# Antibody mutations against nitrogen regulatory protein P-II

The target, nitrogen regulatory protein P-II from Pseudomonadota: MKEIKAFIHRNRVADVVHALRAAGFNNISVVDVKGMLKALDSREEQYSIEIGEKVIAEAKLELVCAADQVDLAVEVIRKNARTGRRHAGSIYVTGIDAAFPIDG

The starting antibody Fv: VH: QVQLQQSGPRLVRPSQTLSLTCAISGDSGKPLIVELSWIRQSPSRGLEWLGRTLLLGKPINDYAVSVKSRITVNPDTSRNQFTLQLNSVTPEDTALYYCAREERYPGLEKNFYWGQGTLVTVSS VL: QSALTQPASVSGSPGQSITISCTGTSSDVEDFYEVSWYQQHPDKAPKVLLYDDSKRASGVSSRFSGSKSGNTASLTISGLQAEDQADYHCSSETGDKQWVFGGGTKLTVL

Predicted starting complex, target first:
């Protein structure tokens, strides 16, 4: 199994989630983040009083899928997360060593 | 190889609906994503994208702003075809209409297929 | 607003190299994604030459190459041949789920 993490612009979340669900990926987590990893264009930086530094308002999207679905998920995210800017986000794929259900 | 064959009327009267069909035949690989598009071409406007369907488990449609209120693109995977409907046509809709299919494969490769074109004249 | 500008015409002699530019007209397109190039002979459908800025479509000669720098994409045809005489178009997504074509460039082989 693989984990997919995507850091995208907040205004693209609805389109990306919609396309992922249309492609059959239904177990999706979305978290608002204050980005300092420079996944997005630095022209979108804003000062964060909470952190005391300049950050970018991002969304982190996570999903887990079979290894043979990774290429599809990545392409769906890439196609729908574009902003027309130099940097529209980043996608990371990692292996999962073990997974344990909590209520089963 | 995939082939696209267009059909539909060549003359449509103003205010009517223009309907074109694109039939898809031949052998495709196993693409990750398929896009089905309609493009038209006229001497005054050049090539103009009209709309597309992104074929996922559920199709996602996007339309050109200039025609968004009048256009529908419909995939019909059971018949291996897709259609264009453009409502309330005017003489400005006179153009050569193309359908196109784009397939993206693992490893970032793409295949492209275009129909032969259908010249549609909108005239009374 | 977002439009792609191409020169109306270019010319070259057999064996030479020529370059056709495709430039975004707004600052919002300075980082194009997935610029595509098409060759169109008279009375024929467009044929995809390049996609994803610089990848050649299947069966396209290595004489065709593409690049992108800033808001300008370029198609280069090396070893120009008579059969290269055609119209050439670029296209790109504008980022608001709209796709646009350039106005086209007529290539004349002298």

Antibody residues carry H: for the heavy chain or L: for the light, and unprefixed residues are the target's. Numbering runs sequentially along each chain. Every structure and binding effect here was computed rather than measured.

The site was largely helical. CDR-H2 covered His18, Ala19, Ala22 and Ala23, while the three heavy-chain loops shared the stretch from Asp71 to Lys79. The light chain reached the basic region around Arg82. Each mutant was built on and compared with the parent, meaning the best design so far.

## Valine in place of H:Leu32

Relative to the parent, the valine mutant was predicted to bind worse. The CDR-H1 leucine had rested against Asp71 and Leu72. Shorter valine may have lacked the reach, but the mutant could not be placed reliably enough to tell. Leucine stayed.

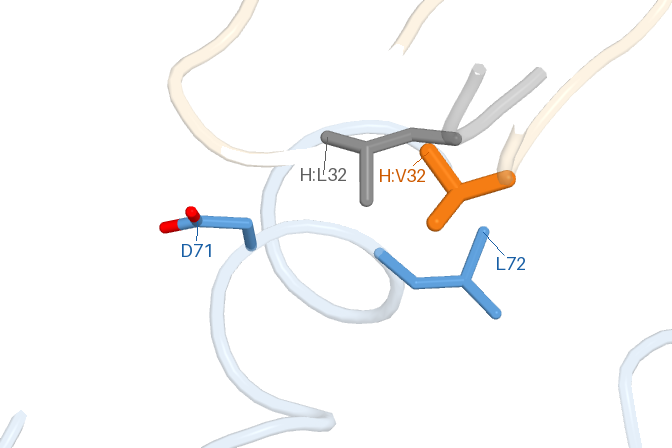
Valine in place of H:Leu32 near Asp71 and Leu72, with the old side chain gray, the new one orange and target residues blue. Throughout, dashed lines are the polar contacts of just the one model drawn; some don't hold up in repeat predictions, and the text doesn't count them.

## Phenylalanine in place of L:Glu34

Phenylalanine here pushed predicted binding upward. This CDR-L1 position exchanged a salt bridge with Arg82 for packing against it, plausibly because aromatic rings suit arginine's flat, charged group. The antibody also shifted: L:Glu93 lost its own bridge to Arg82, L:Lys97 left the like-charged Arg12, and H:Leu32 and H:Ile33 gained contact with Glu75 and Lys79, respectively. This mutant became the parent.

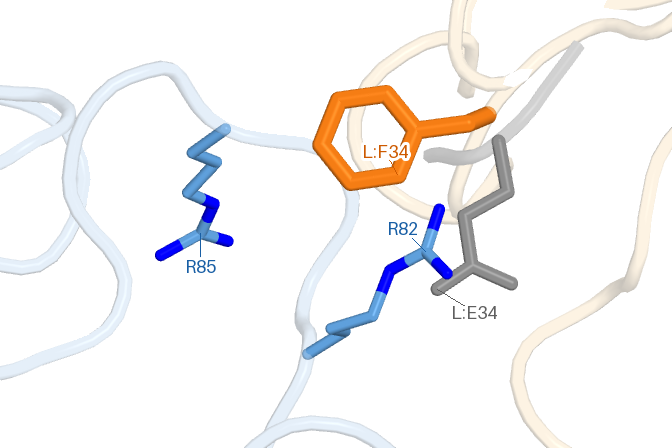
Phenylalanine in place of L:Glu34 near Arg82 and Arg85, with the old antibody laid onto the new pose.

## Tryptophan in place of L:Phe34

Predicted affinity after the change to tryptophan was essentially unchanged. Either ring lay against Arg82, so the extra surface apparently added little. Phenylalanine was retained.

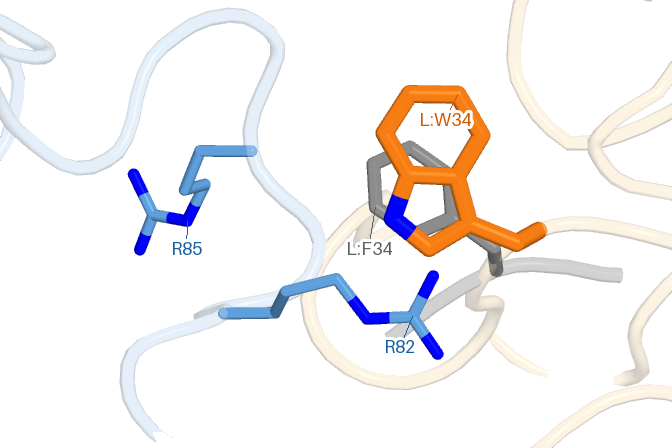
Tryptophan in place of L:Phe34, with Arg82 and Arg85.

## Histidine in place of H:Leu32, tryptophan in place of L:Phe34

The histidine and tryptophan pair versus the parent: a large predicted advantage to the parent. Leucine had touched Asp71, Leu72 and Glu75, and phenylalanine Arg82, but the mutant gave no trustworthy complex for comparison. Since tryptophan alone was tolerated, suspicion fell on the more polar histidine, alone or in combination. Neither was kept.

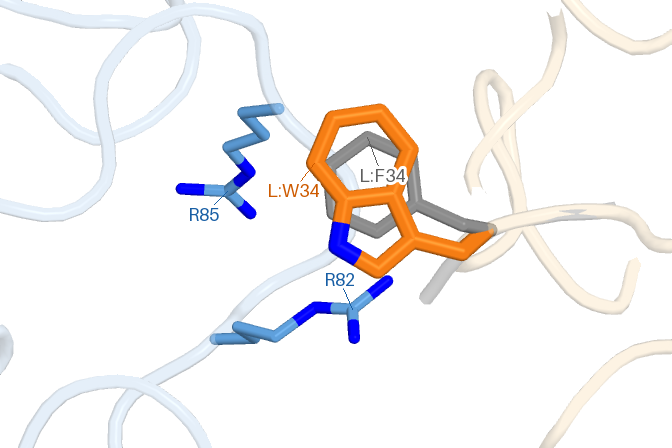
Tryptophan in place of L:Phe34 near Arg82 and Arg85, with the mutant laid onto the parent's pose.

## Glutamine in place of H:Gly57

I'd call glutamine here a winner for predicted binding. Glycine had offered only a main-chain hydrogen bond to the backbone of Ala22. Glutamine preserved that bond and also settled against Ala23, probably extending the surface buried by CDR-H2. It was carried forward.

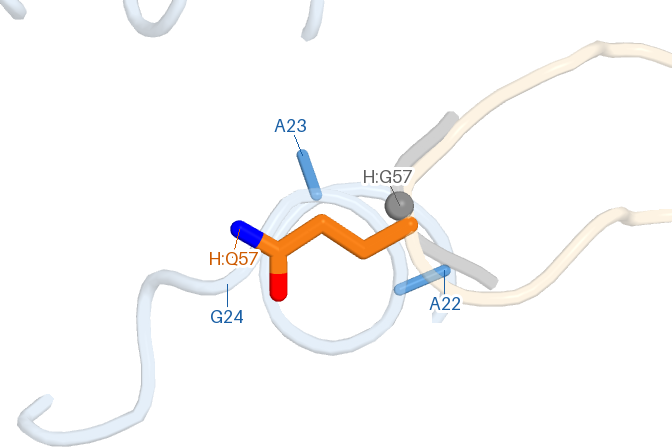
Glutamine in place of H:Gly57, with Ala22, Ala23 and Gly24.

## Tyrosine in place of H:Arg104

So, the tyrosine mutant versus the parent: the mutant was predicted to bind tighter. The CDR-H3 arginine had formed a salt bridge with Glu75, but sat near the positive Lys79 and Arg82. Neutral tyrosine instead packed against Lys79 and hydrogen-bonded to it.

Nearby, the backbones of H:Gly107 and H:Leu108 gained hydrogen bonds to Glu75, and H:Leu108 met Lys79, although H:Leu32 lost Leu72. Less repulsion and a better-seated loop likely outweighed the lost bridge. Tyrosine joined the parent.

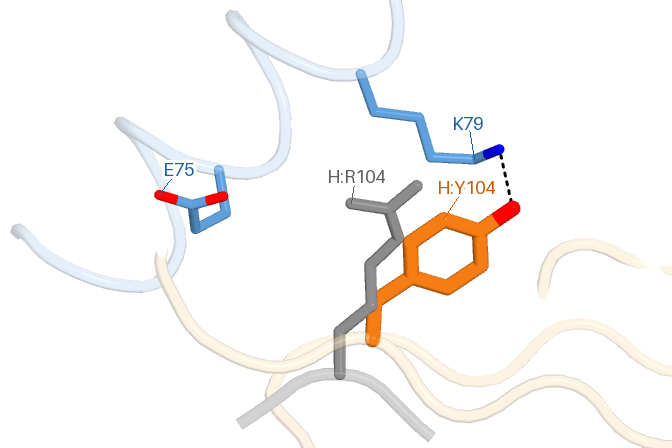
Tyrosine in place of H:Arg104, with Glu75 and Lys79.

## Glutamate in place of L:Asp31

Relative to the parent, the glutamate mutant was expected to bind about the same. Aspartate had formed a salt bridge with Arg43, whereas glutamate found no lasting partner, suggesting that the bridge contributed little. Aspartate remained.

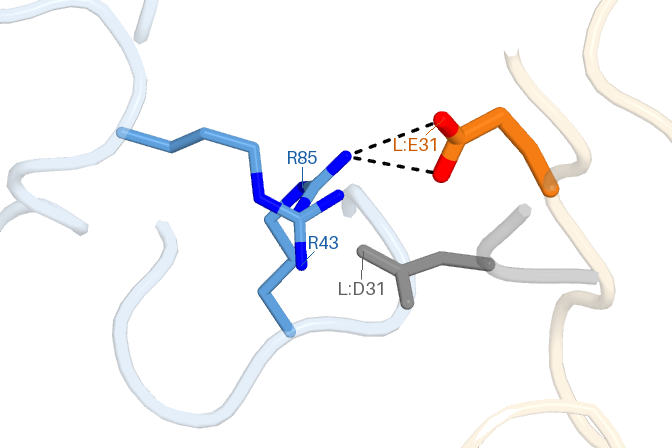
Glutamate in place of L:Asp31, with Arg43 and Arg85.

## Isoleucine in place of H:Leu56

Isoleucine here pushed modelled binding downward. Leucine had covered Ala19, Ala22 and Ala23. Its isomer missed Ala19, and neighboring H:Gln57 lost its backbone bond to Ala22. Branching closer to the main chain probably fitted this alanine patch less snugly, and leucine stayed.

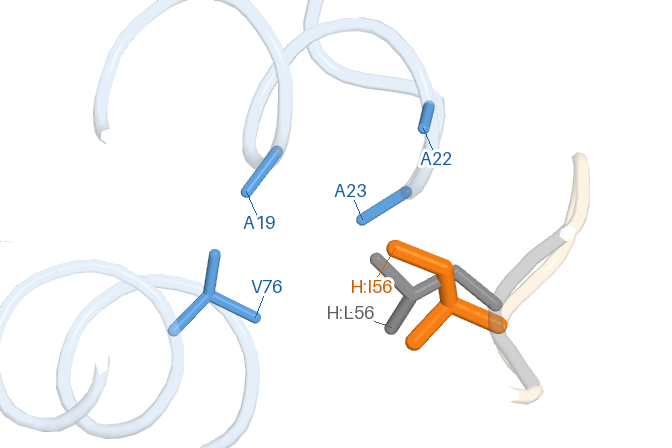
Isoleucine in place of H:Leu56, with Ala19, Ala22, Ala23 and Val76.

## Lysines in place of H:Arg52 and H:Pro106

Predicted affinity after the two lysine mutations improved. H:Arg52 had held a positive charge near Lys79, while its replacement made no persistent contact. H:Pro106 had only grazed Glu75, while lysine there lay against Asp71 and formed a salt bridge with it. H:Glu35 also gained packing against Lys79, and H:Tyr104 lost its hydrogen bond to that residue.

Reduced repulsion, the new bridge or both could explain the gain. The two lysines went forward together.

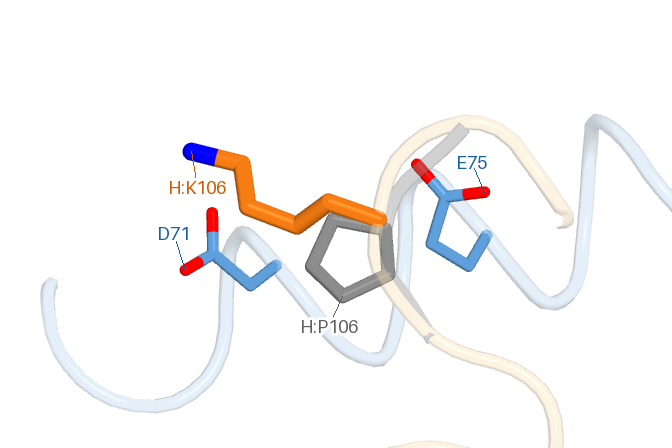
Lysine in place of H:Pro106, with Asp71 and Glu75.

## Glutamate in place of H:Lys58

Glutamate here versus the parent: roughly a tie in computed binding. Both residues touched Ala22 and made the same backbone hydrogen bond to it. Neither interaction requires a particular charge, which may be why the reversal was tolerated. The parent kept lysine.

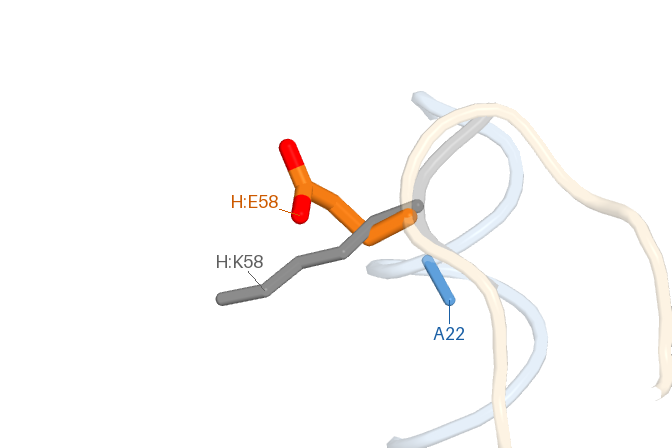
Glutamate in place of H:Lys58, with Ala22.

## Glutamine in place of H:Leu108

I'd call this glutamine a loser for predicted binding. Leucine had nestled among Glu75, Arg78, Lys79 and Arg82, its backbone bonded to Glu75. Glutamine kept only the Arg78 contact, and H:Lys110 came near the like-charged Arg82. Long charged side chains have hydrocarbon stems, which probably favored a nonpolar partner here. Leucine was retained.

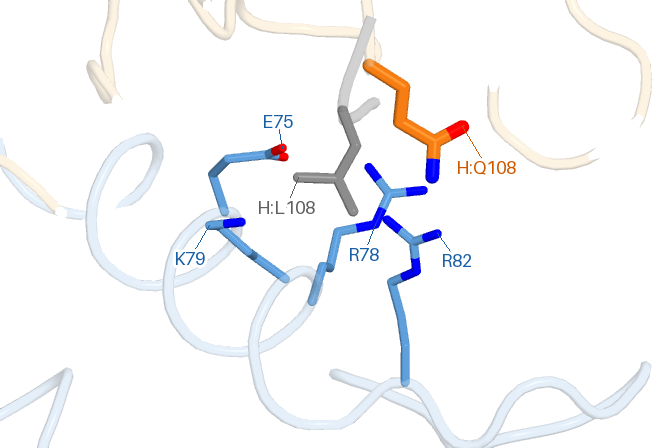
Glutamine in place of H:Leu108, with Glu75, Arg78, Lys79 and Arg82.

## Threonine in place of H:Leu54

So, the threonine mutant versus the parent: they were predicted to bind about equally. Threonine gave up leucine's contact with Lys79, H:Leu56 lost Ala19, and H:Lys52 approached Lys79. The contacts did not explain why this cost so little. The parent stood.

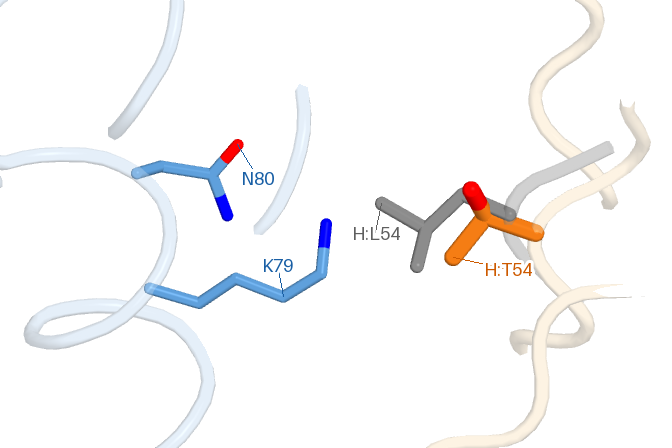
Threonine in place of H:Leu54, with Lys79 and Asn80.

## Proline in place of H:Lys106, glutamate in place of L:Phe34

Relative to the parent, restoring both proline and glutamate was predicted to weaken binding. Proline merely brushed Asp71, losing lysine's bridge, and both CDR-H3 backbone bonds to Glu75 disappeared. Glutamate replaced the ring's packing against Arg82 and Gly84 with a salt bridge to Arg82, and L:Glu93 regained its bridge too.

The result agreed with the earlier preference for phenylalanine, but left proline's share unresolved. Neither reversion was kept.

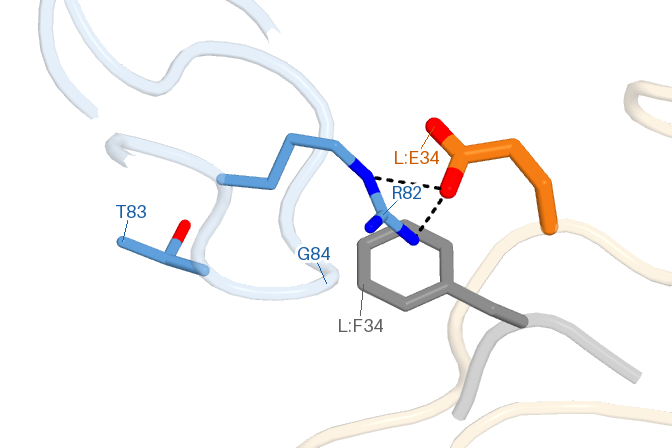
Glutamate in place of L:Phe34, with Arg82, Thr83 and Gly84.

## Arginine in place of H:Glu35

Arginine here pushed computed binding downward. Glutamate had packed against Lys79 and formed a salt bridge with it. Arginine put a positive charge beside that lysine, presumably turning attraction into repulsion. Glutamate stayed.

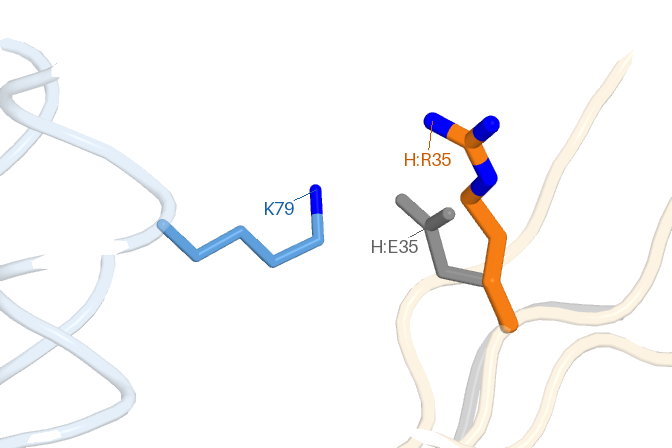
Arginine in place of H:Glu35, with Lys79.

## Tryptophan in place of H:Glu35, aspartate in place of L:Glu30

Predicted affinity after introducing tryptophan and aspartate was sharply reduced, and no dependable binding arrangement emerged. In the parent, H:Glu35 had paired with Lys79, while L:Glu30 had no stable contact. That made the bulky, uncharged tryptophan the likelier cause, though neither mutation was tested alone. Both were dropped.

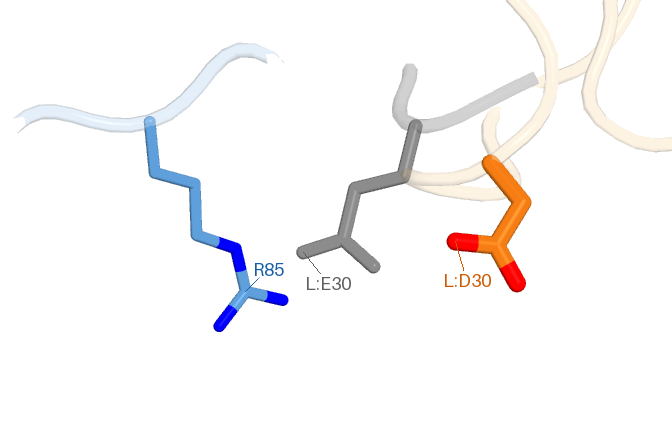
Aspartate in place of L:Glu30 near Arg85, with the mutant laid onto the parent's pose.

## Lysine in place of H:Leu108

Lysine here versus the parent: the predicted advantage went to the parent. Of leucine's partners, lysine touched only Arg78, which shared its charge. Both backbone bonds to Glu75 were lost, and H:Lys110 again neared Arg82. As with glutamine, lost nonpolar packing was a plausible cause, now accompanied by repulsion from Arg78. Leucine remained.

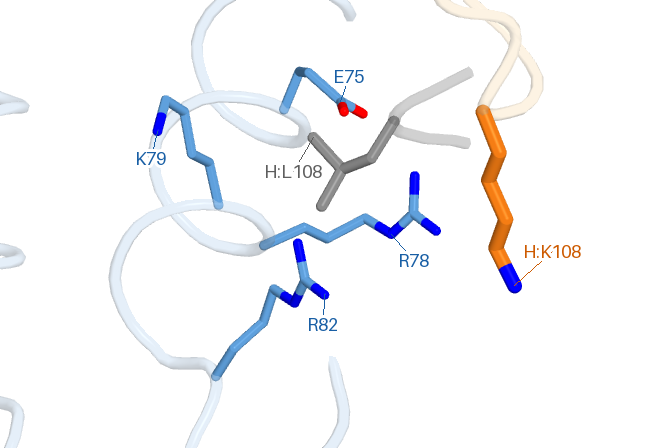
Lysine in place of H:Leu108, with Glu75, Arg78, Lys79 and Arg82.

## The resulting design and what the target favors

The best design overall: VH: QVQLQQSGPRLVRPSQTLSLTCAISGDSGKPLIVELSWIRQSPSRGLEWLGKTLLLQKPINDYAVSVKSRITVNPDTSRNQFTLQLNSVTPEDTALYYCAREEYYKGLEKNFYWGQGTLVTVSS VL: QSALTQPASVSGSPGQSITISCTGTSSDVEDFYFVSWYQQHPDKAPKVLLYDDSKRASGVSSRFSGSKSGNTASLTISGLQAEDQADYHCSSETGDKQWVFGGGTKLTVL

It carried H:Lys52, H:Gln57, H:Tyr104, H:Lys106 and L:Phe34. Its interface was modelled with confidence, and it was predicted to bind far better than the start.

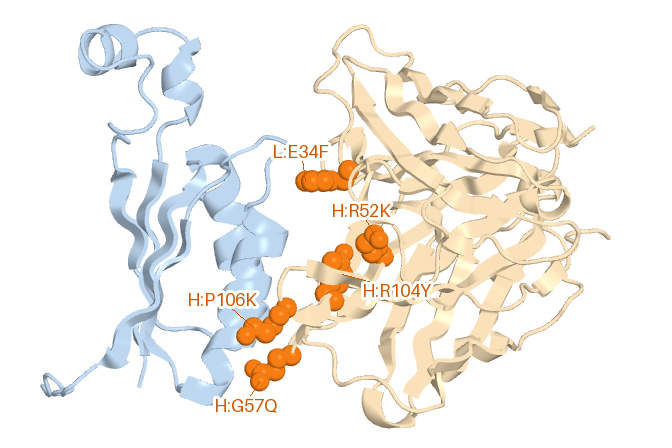
The final complex, with the target pale blue, the antibody pale orange and side chains that differ from the start as orange spheres.

Around Lys79 and Arg82, the predictions favored uncharged packing partners: tyrosine at H:104, leucine at H:108, and phenylalanine or tryptophan at L:34. They also favored glutamate at H:35 opposite Lys79 and, as a pair, lysines at H:52 and H:106, the latter facing Asp71.

Shape appeared to matter at H:32 and H:56, where leucine outranked beta-branched replacements. On the alanine patch, the preferred arrangement kept backbone bonds from H:57 and H:58 to Ala22, with glutamine at H:57 adding packing. Positions H:54, H:58 and L:31 tolerated the substitutions tried.

The predictions argued against positive charge at H:35, H:104 or H:108, against polar replacements for H:Leu108, and against assuming that a salt bridge must beat a well-placed aromatic ring.